The target is a class I SAM-dependent methyltransferase from Verrucomicrobiae.

Target sequence: MLKNKVFICDTYHHFELPKNALASLSKALRADGEIILVDFKREEGASSDWIMNHVRAGESVFCREIESAGFEKTASYDILKDNYMVRFRKK

Starting minibinder: QNPDDVLVIMDSKEIVEKNSVKALEKRRDRLVDSYEGDGDYAVAYAVEIAYDKLIKRRKEKDAQ

A model of the two together, with the target as the first chain:
């Protein structure tokens, strides 16, 4: 059954093959489907050592990966202390 | 919005180990309130369900 939204929280940074994962998610989504990404803020010099050692990239890199997979950023939210949240629609 | 139409990917062992039930509930409530404030109630519901699953996993771990 096709999905309207994919909500990914604190998990995307674990994707070793993001292009493959995103292709699979795109197939699972309806044509007007959305991805909602919630993941850890990561800034060199500001983030904890745990974040810097376990989270492979920050928001801008992950947003570029998702947009490269046929999605368009539609909204960004900065309402979590330790996480960002970005909304994408399927092109 | 049909909840079955939302795929939730929220399986972070590290988050469950490092965050108390109270911390997860607080994050859930803040995110839900933000989406409801914007009128995006379907996403707020999906977020609440996703966080409730993490909170349940943490409560189960705490009970072991």
């Amino acid at each position: 059954m096709l999905k309207n939204k994919v909500f990914i929280c604190d998990t995307y940074h674990h994707f070793e093959l993001p292009k493959n994962a995103l292709a699979s998610l795109s197939k699972a989504l309806r044509a007007d489907g959305e991805i909602i990404l919630v993941d850890f803020k990561r800034e060199e010099g500001a983030s904890s050592d745990w974040i810097m050692n376990h989270v492979r990239a920050g928001e801008s890199v992950f947003c570029r990966e998702i947009e490269s997979a046929g999605f368009e950023k539609t909204a960004s939210y900065d309402i979590l202390k330790d996480n960002y949240m970005v909304r994408f629609r399927k092109k | 919005q049909n909840p079955d139409d939302v795929l939730v990917i929220m399986d972070s062992k590290e988050i469950v180990e490092k965050n108390s039930v109270k911390a997860l509930e607080k994050r859930r409530d803040r995110l839900v309130d933000s989406y409801e404030g914007d009128g995006d109630y379907a996403v707020a519901y999906a977020v609440e369900i996703a966080y409730d699953k993490l909170i349940k996993r943490r409560k189960e771990k705490d009970a072991q």

Every structure and binding effect described here is computed, and none has been measured.

The first variant changes binder arginine 27 to lysine and is predicted to strengthen binding. Neither side chain, in helix 2, keeps a steady contact with the target. Binder Asp11 gains contact with target His14, so the benefit may be indirect. This variant becomes the parent, the design on which further mutations are made.

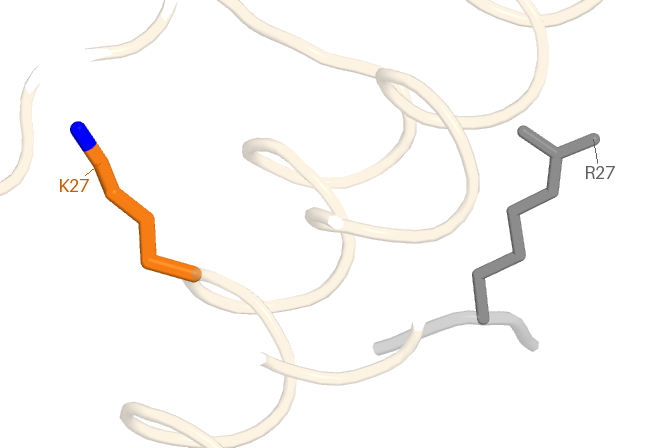
Arginine 27 to lysine, with the old side chain gray and the new one orange; target residues, blue in close-ups, are too distant to appear here. Dashes in these pictures mark polar contacts in a single prediction; the text counts only contacts that most of the models share.

Mutating methionine 10 to phenylalanine is predicted to weaken binding. Met10, in the loop after the binder's strand, rests against target Cys9, whereas the variant cannot be placed reliably on the target. A rigid ring may fit poorly where a flexible chain sits. Met10 stays.

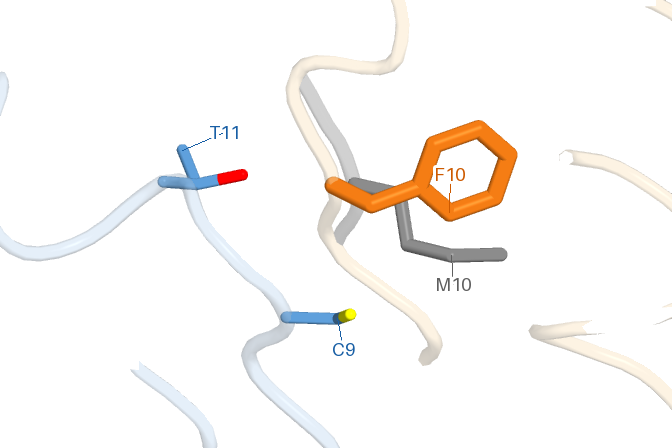
Methionine 10 to phenylalanine, beside target Cys9 and Thr11.

Changing aspartate 4 to phenylalanine and aspartate 5 to glutamate is predicted to weaken binding greatly. In the parent's opening loop, Asp4 makes a backbone hydrogen bond to target Lys3, while Asp5 pairs with the backbone of target Asn4 and Lys5 and forms a salt bridge with target Arg30. The variant has no dependable bound arrangement, and neither mutation can be blamed alone. Both are dropped.

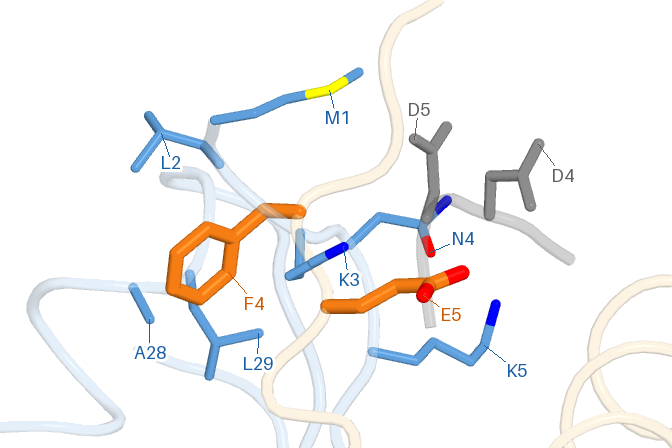
Aspartate 4 to phenylalanine and aspartate 5 to glutamate, overlaid on the parent's pose near target Lys3, Asn4 and Lys5.

Alanine 46 to valine, in helix 3, is predicted to weaken binding. The parent's alanine touches target Leu80, and with valine the binder's placement becomes uncertain. There may be too little room for a branched side chain, and alanine is retained.

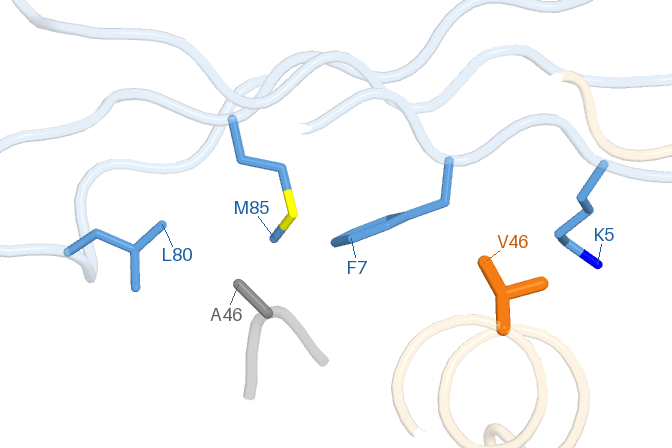
Alanine 46 to valine, overlaid on the parent's pose with target Lys5, Phe7, Leu80 and Met85.

Together, leucine 7 to glutamine and methionine 10 to proline are predicted to weaken binding sharply. The parent's Leu7 pairs its strand backbone with target Lys5 and Phe7 and touches target Lys3 and Val6, while Met10 meets target Cys9. No reliable complex emerges for the variant. Proline might distort the end of the strand, but its effect is not separated from glutamine's. The parent stands.

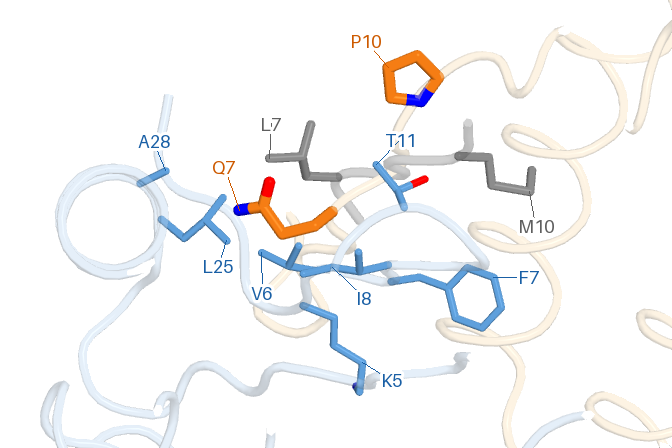
Leucine 7 to glutamine and methionine 10 to proline, overlaid on the parent's pose along target Lys5, Val6, Phe7 and Ile8.

Leucine 7 to lysine is predicted to strengthen binding greatly. Lysine keeps leucine's backbone pairing and packing, and also reaches target Leu25. Elsewhere, binder Glu14 gains a hydrogen bond to target His14, and target Asp10 gains both a contact with binder Ile15 and a salt bridge with binder Lys27. These scattered gains suggest better seating of the whole binder. This is the new parent.

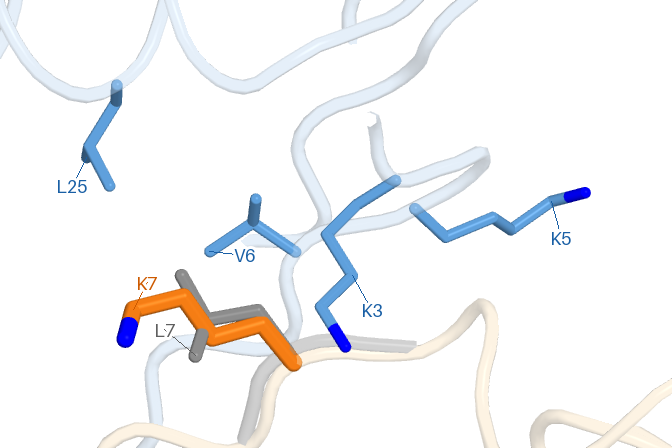
Leucine 7 to lysine, among target Lys3, Lys5, Val6 and Leu25.

In helix 1, glutamate 14 to leucine is predicted to weaken binding severely. Glutamate hydrogen-bonds to target His14 and His54 and lies against target Trp50. Leucine cannot make those bonds and meets target Phe40 instead. The binder shifts, and its Lys27 loses links to target Asp10 and Asn83. Glu14, which is kept, probably helps hold the binder's orientation.

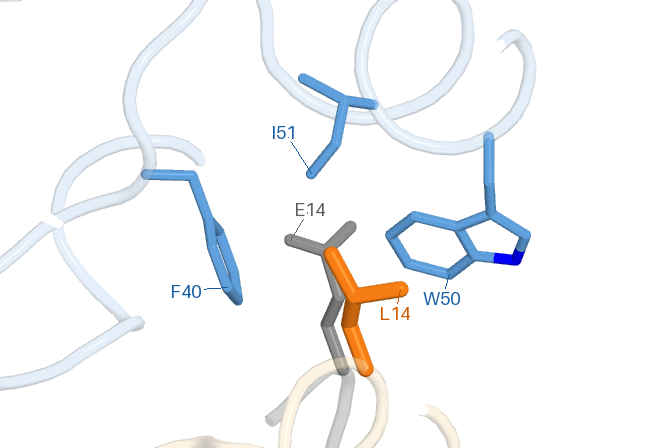
Glutamate 14 to leucine, with the parent overlaid on the new pose near target Phe40, Trp50 and Ile51.

A variant combining arginine 30 to leucine with tyrosine 51 to phenylalanine is predicted to strengthen binding. In helix 2, Leu30 gives up arginine's hydrogen bond to the backbone of target Ile79 but stays against target Leu80. In helix 3, Phe51 grazes target Phe7 and Cys9, where tyrosine grazed only Cys9. Binder Val8 and Leu31 gain contacts with target Phe7 and Leu80, respectively. Better nonpolar packing is a plausible cause, though neither mutation is tested alone. Both carry forward.

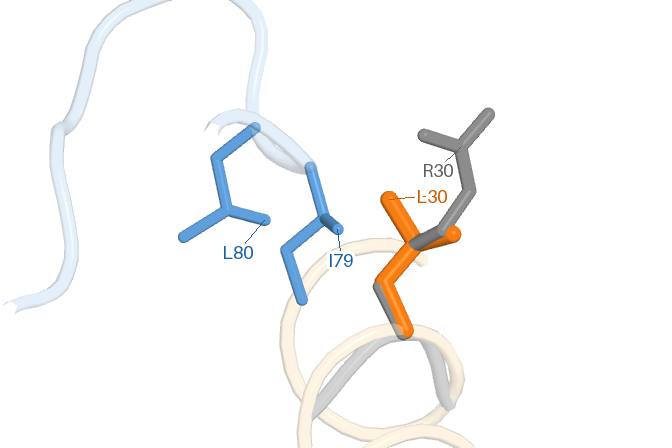
Arginine 30 to leucine, next to target Ile79 and Leu80.

Lysine 18 to glutamine leaves predicted binding about the same. Either residue, in helix 1, lies against target Trp50, suggesting that this contact does not need a positive charge. The mutation is not adopted.

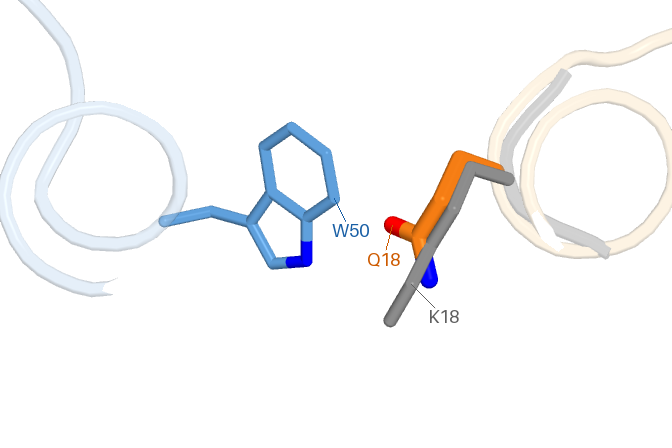
Lysine 18 to glutamine, beside target Trp50.

Mutating aspartate 5 to lysine is predicted to weaken binding greatly. The parent's salt bridge with target Arg30 is no longer possible, and the variant finds no convincing position on the target. Repulsion between two positive side chains could unsettle the backbone pairing here. Asp5 remains.

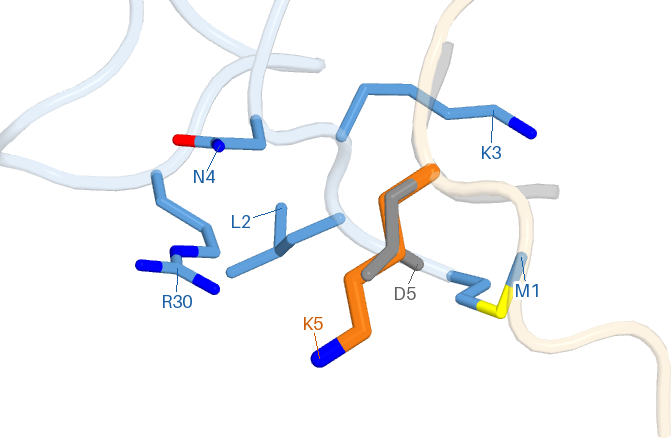
Aspartate 5 to lysine, near target Lys3, Asn4 and Arg30.

With lysine 22 to glutamate, predicted binding is essentially unchanged. This helix 2 position has no lasting target contact in either form, which probably explains why it tolerates charge reversal. The parent is kept.

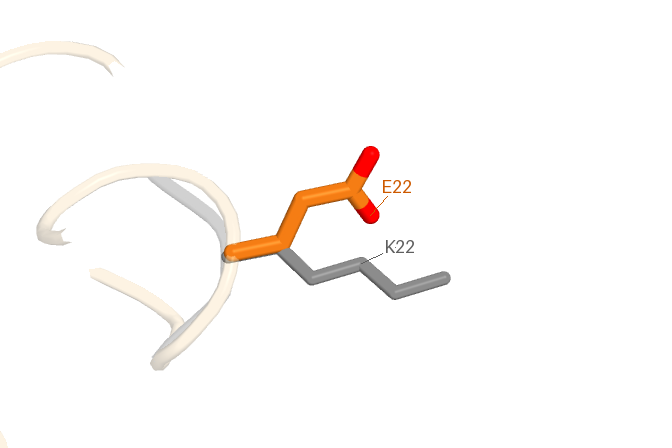
Lysine 22 to glutamate, with no target residue near enough to show.

Pairing lysine 18 to glutamine with tyrosine 35 to leucine is predicted to strengthen binding. Gln18 keeps the contact with target Trp50. In helix 2, Tyr35 touches target Phe7, Ile36 and Met85, while leucine retains only Met85. Binder Leu31 now reaches target Phe7, binder Asp38 meets target Tyr77, and binder Asp40 forms a salt bridge with target Lys5, although binder Lys7 and Val43 lose some packing. Since Gln18 alone is neutral in the same parent, Leu35 is the likelier cause, perhaps because a smaller side chain lets its neighbours approach. Both mutations enter the parent.

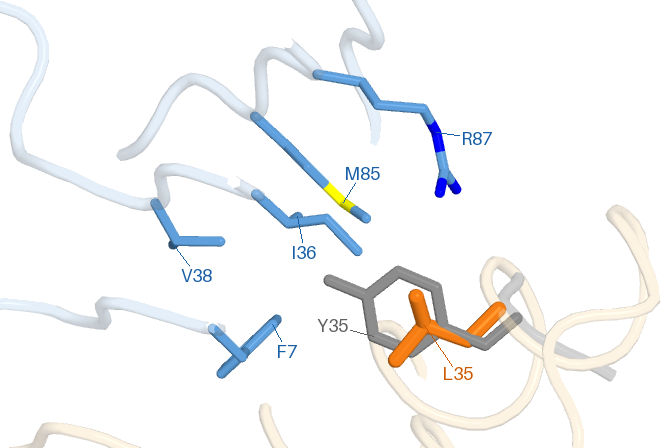
Tyrosine 35 to leucine, among target Phe7, Ile36, Val38, Met85 and Arg87.

Lysine 27 to phenylalanine with valine 43 to alanine is predicted to weaken binding. Phe27 touches target Cys9, Asp10, Val38, Leu80 and Asn83, but forfeits lysine's salt bridge to Asp10 and hydrogen bond to Asn83. In helix 3, Val43 sits against target Lys5 and Phe7, while alanine only brushes Lys5. Either loss could outweigh the ring's added packing, and the pair is discarded.

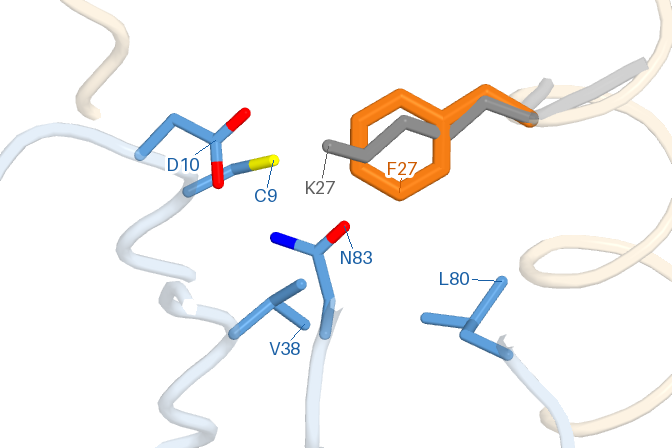
Lysine 27 to phenylalanine, with target Cys9, Asp10, Val38, Leu80 and Asn83.

Reverting lysine 7 to leucine makes little difference to predicted binding. Both residues pair with the backbone of target Lys5 and Phe7 and touch target Lys3, and leucine adds target Val6. Lysine's earlier large advantage therefore seems to depend on the surrounding design, in a way the local contacts do not explain. Lys7 stays.

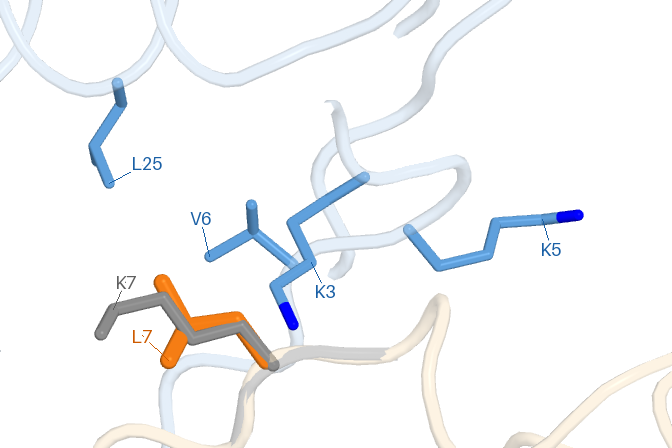
Lysine 7 to leucine, among target Lys3, Lys5, Val6 and Leu25.

On the binder's strand, valine 6 to tyrosine and isoleucine 9 to histidine are together predicted to weaken binding. Tyr6 makes fuller contact with target Lys5 than valine does. His9 preserves backbone pairing with target Phe7 and Cys9 and contact with target Ile8, but loses isoleucine's packing against target Val6 and Thr11, making a backbone hydrogen bond to the latter. A polar ring may suit this largely nonpolar patch poorly, though Tyr6 could also contribute. Neither is kept.

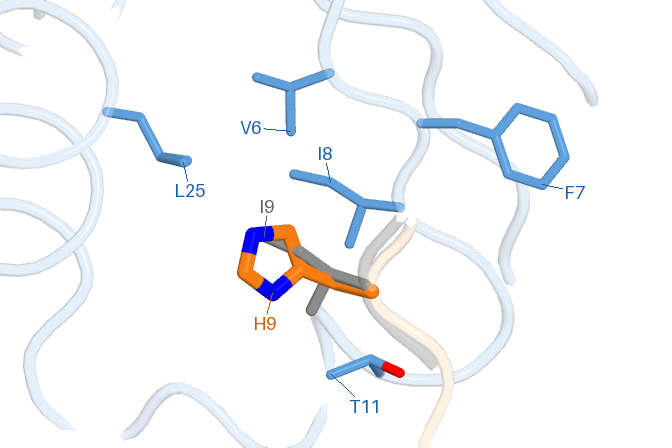
Isoleucine 9 to histidine, near target Val6, Phe7, Ile8, Thr11 and Leu25.

Combining glutamate 14 to leucine with lysine 27 to tryptophan is predicted to weaken binding. Leu14 contacts target Phe40 and Trp50 but lacks glutamate's hydrogen bonds to target His13, His14 and His54. Trp27 lies against target Cys9, Asp10, Leu80 and Asn83 without lysine's polar links. Nonpolar bulk appears to be a poor substitute for these interactions, and the parent is unchanged.

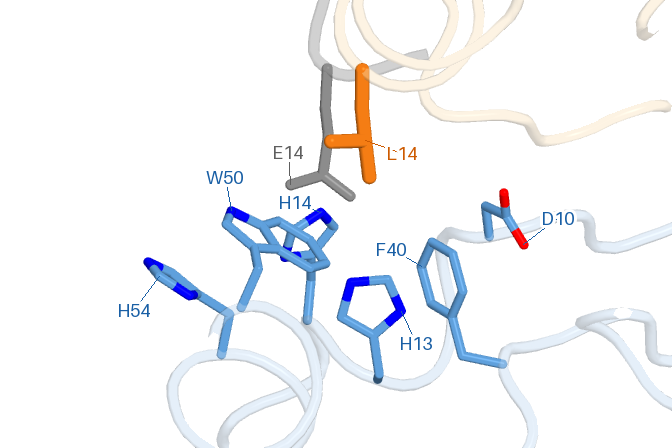
Glutamate 14 to leucine, with target His13, His14, Phe40, Trp50 and His54.

Glutamine 18 to arginine plus leucine 31 to asparagine is predicted to weaken binding greatly. Arg18 loses the contact with target Trp50. Asn31, in helix 2, only skims target Ile79, where leucine rests against target Phe7 and Leu80. The binder shifts, and its Glu14 loses hydrogen bonds to target His13 and His54. A polar amide may be ill suited to that hydrophobic surface, but the two effects cannot be separated. Both mutations are rejected.

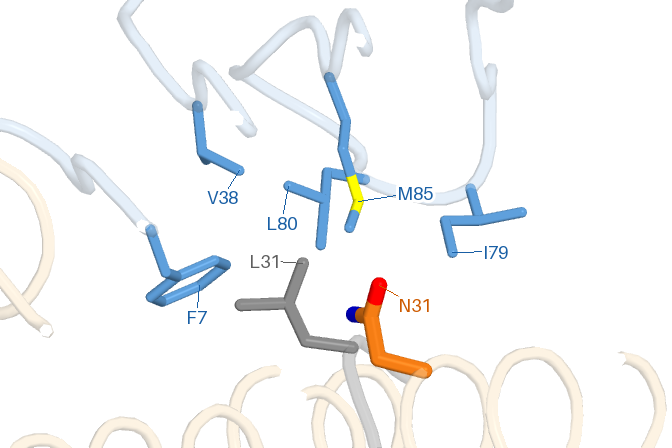
Leucine 31 to asparagine, near target Phe7, Val38, Ile79, Leu80 and Met85.

Changing isoleucine 15 to methionine has no clear effect on predicted binding. Both helix 1 side chains touch target Asp10, and binder Asp11 loses its packing against target Thr11 at no evident cost. Ile15 is retained.

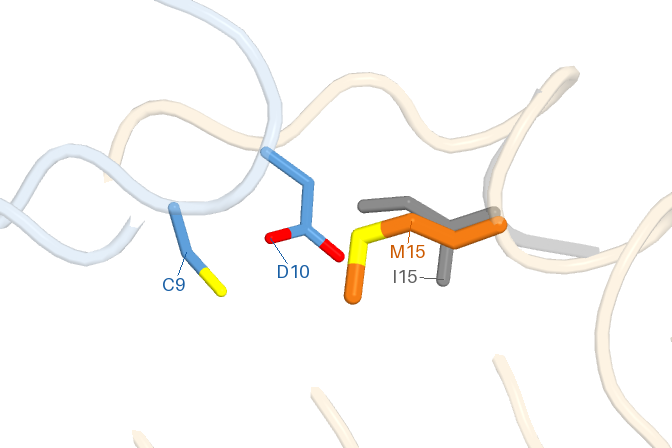
Isoleucine 15 to methionine, beside target Cys9 and Asp10.

The best design is the standing parent, which carries leucine 7 to lysine, lysine 18 to glutamine, arginine 27 to lysine, arginine 30 to leucine, tyrosine 35 to leucine and tyrosine 51 to phenylalanine. It is predicted to bind far more strongly than the starting design, and its interface is modelled with confidence.

Final minibinder: QNPDDVKVIMDSKEIVEQNSVKALEKKRDLLVDSLEGDGDYAVAYAVEIAFDKLIKRRKEKDAQ

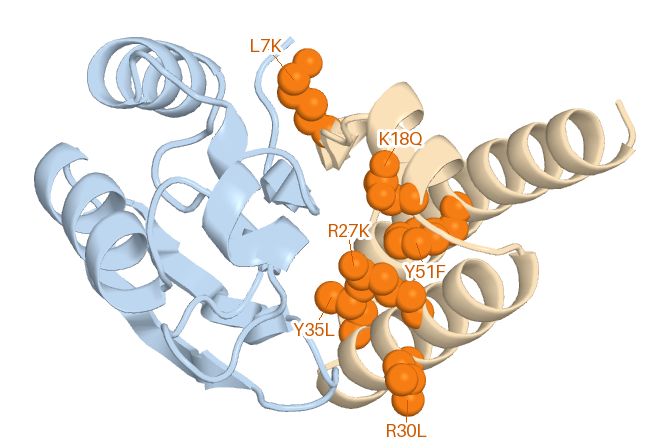
The final complex, with the target pale blue, the binder pale orange and the side chains that differ from the start as orange spheres.

The predictions favor a binder that pairs its backbone, through positions 5, 7 and 9, with the target stretch from Asn4 to Cys9. Along this segment they prefer aspartate at binder position 5, facing target Arg30, and flexible methionine at 10. Isoleucine appears to suit position 9, and either lysine or leucine serves at 7 in the final design.

Beside the strand, they favor medium-sized aliphatic side chains: binder Leu30, Leu31, Leu35, Val43 and Val47 together cover target Phe7, Leu80 and Met85, and binder position 46 does better as alanine than as valine. Polar partners surround this patch. Binder Glu14 bonds to target His13, His14 and His54, binder Lys27 engages target Asp10 and Asn83, and binder Asp38 and Asp40 meet target Arg87, with Asp40 also reaching target Lys5. Those two aspartates are never mutated, so their value is inferred from contacts alone.

Binder positions 15 and 22 tolerate the substitutions tried, and 18 accepts lysine or glutamine. The predictions argue against a positive charge at 5, phenylalanine at 10 and leucine at 14. On the less direct evidence of paired mutations, they also discourage proline at 10, polar residues at 9 or 31, alanine at 43 and aromatic rings at 27, where broader contact comes at the expense of a salt bridge and a hydrogen bond.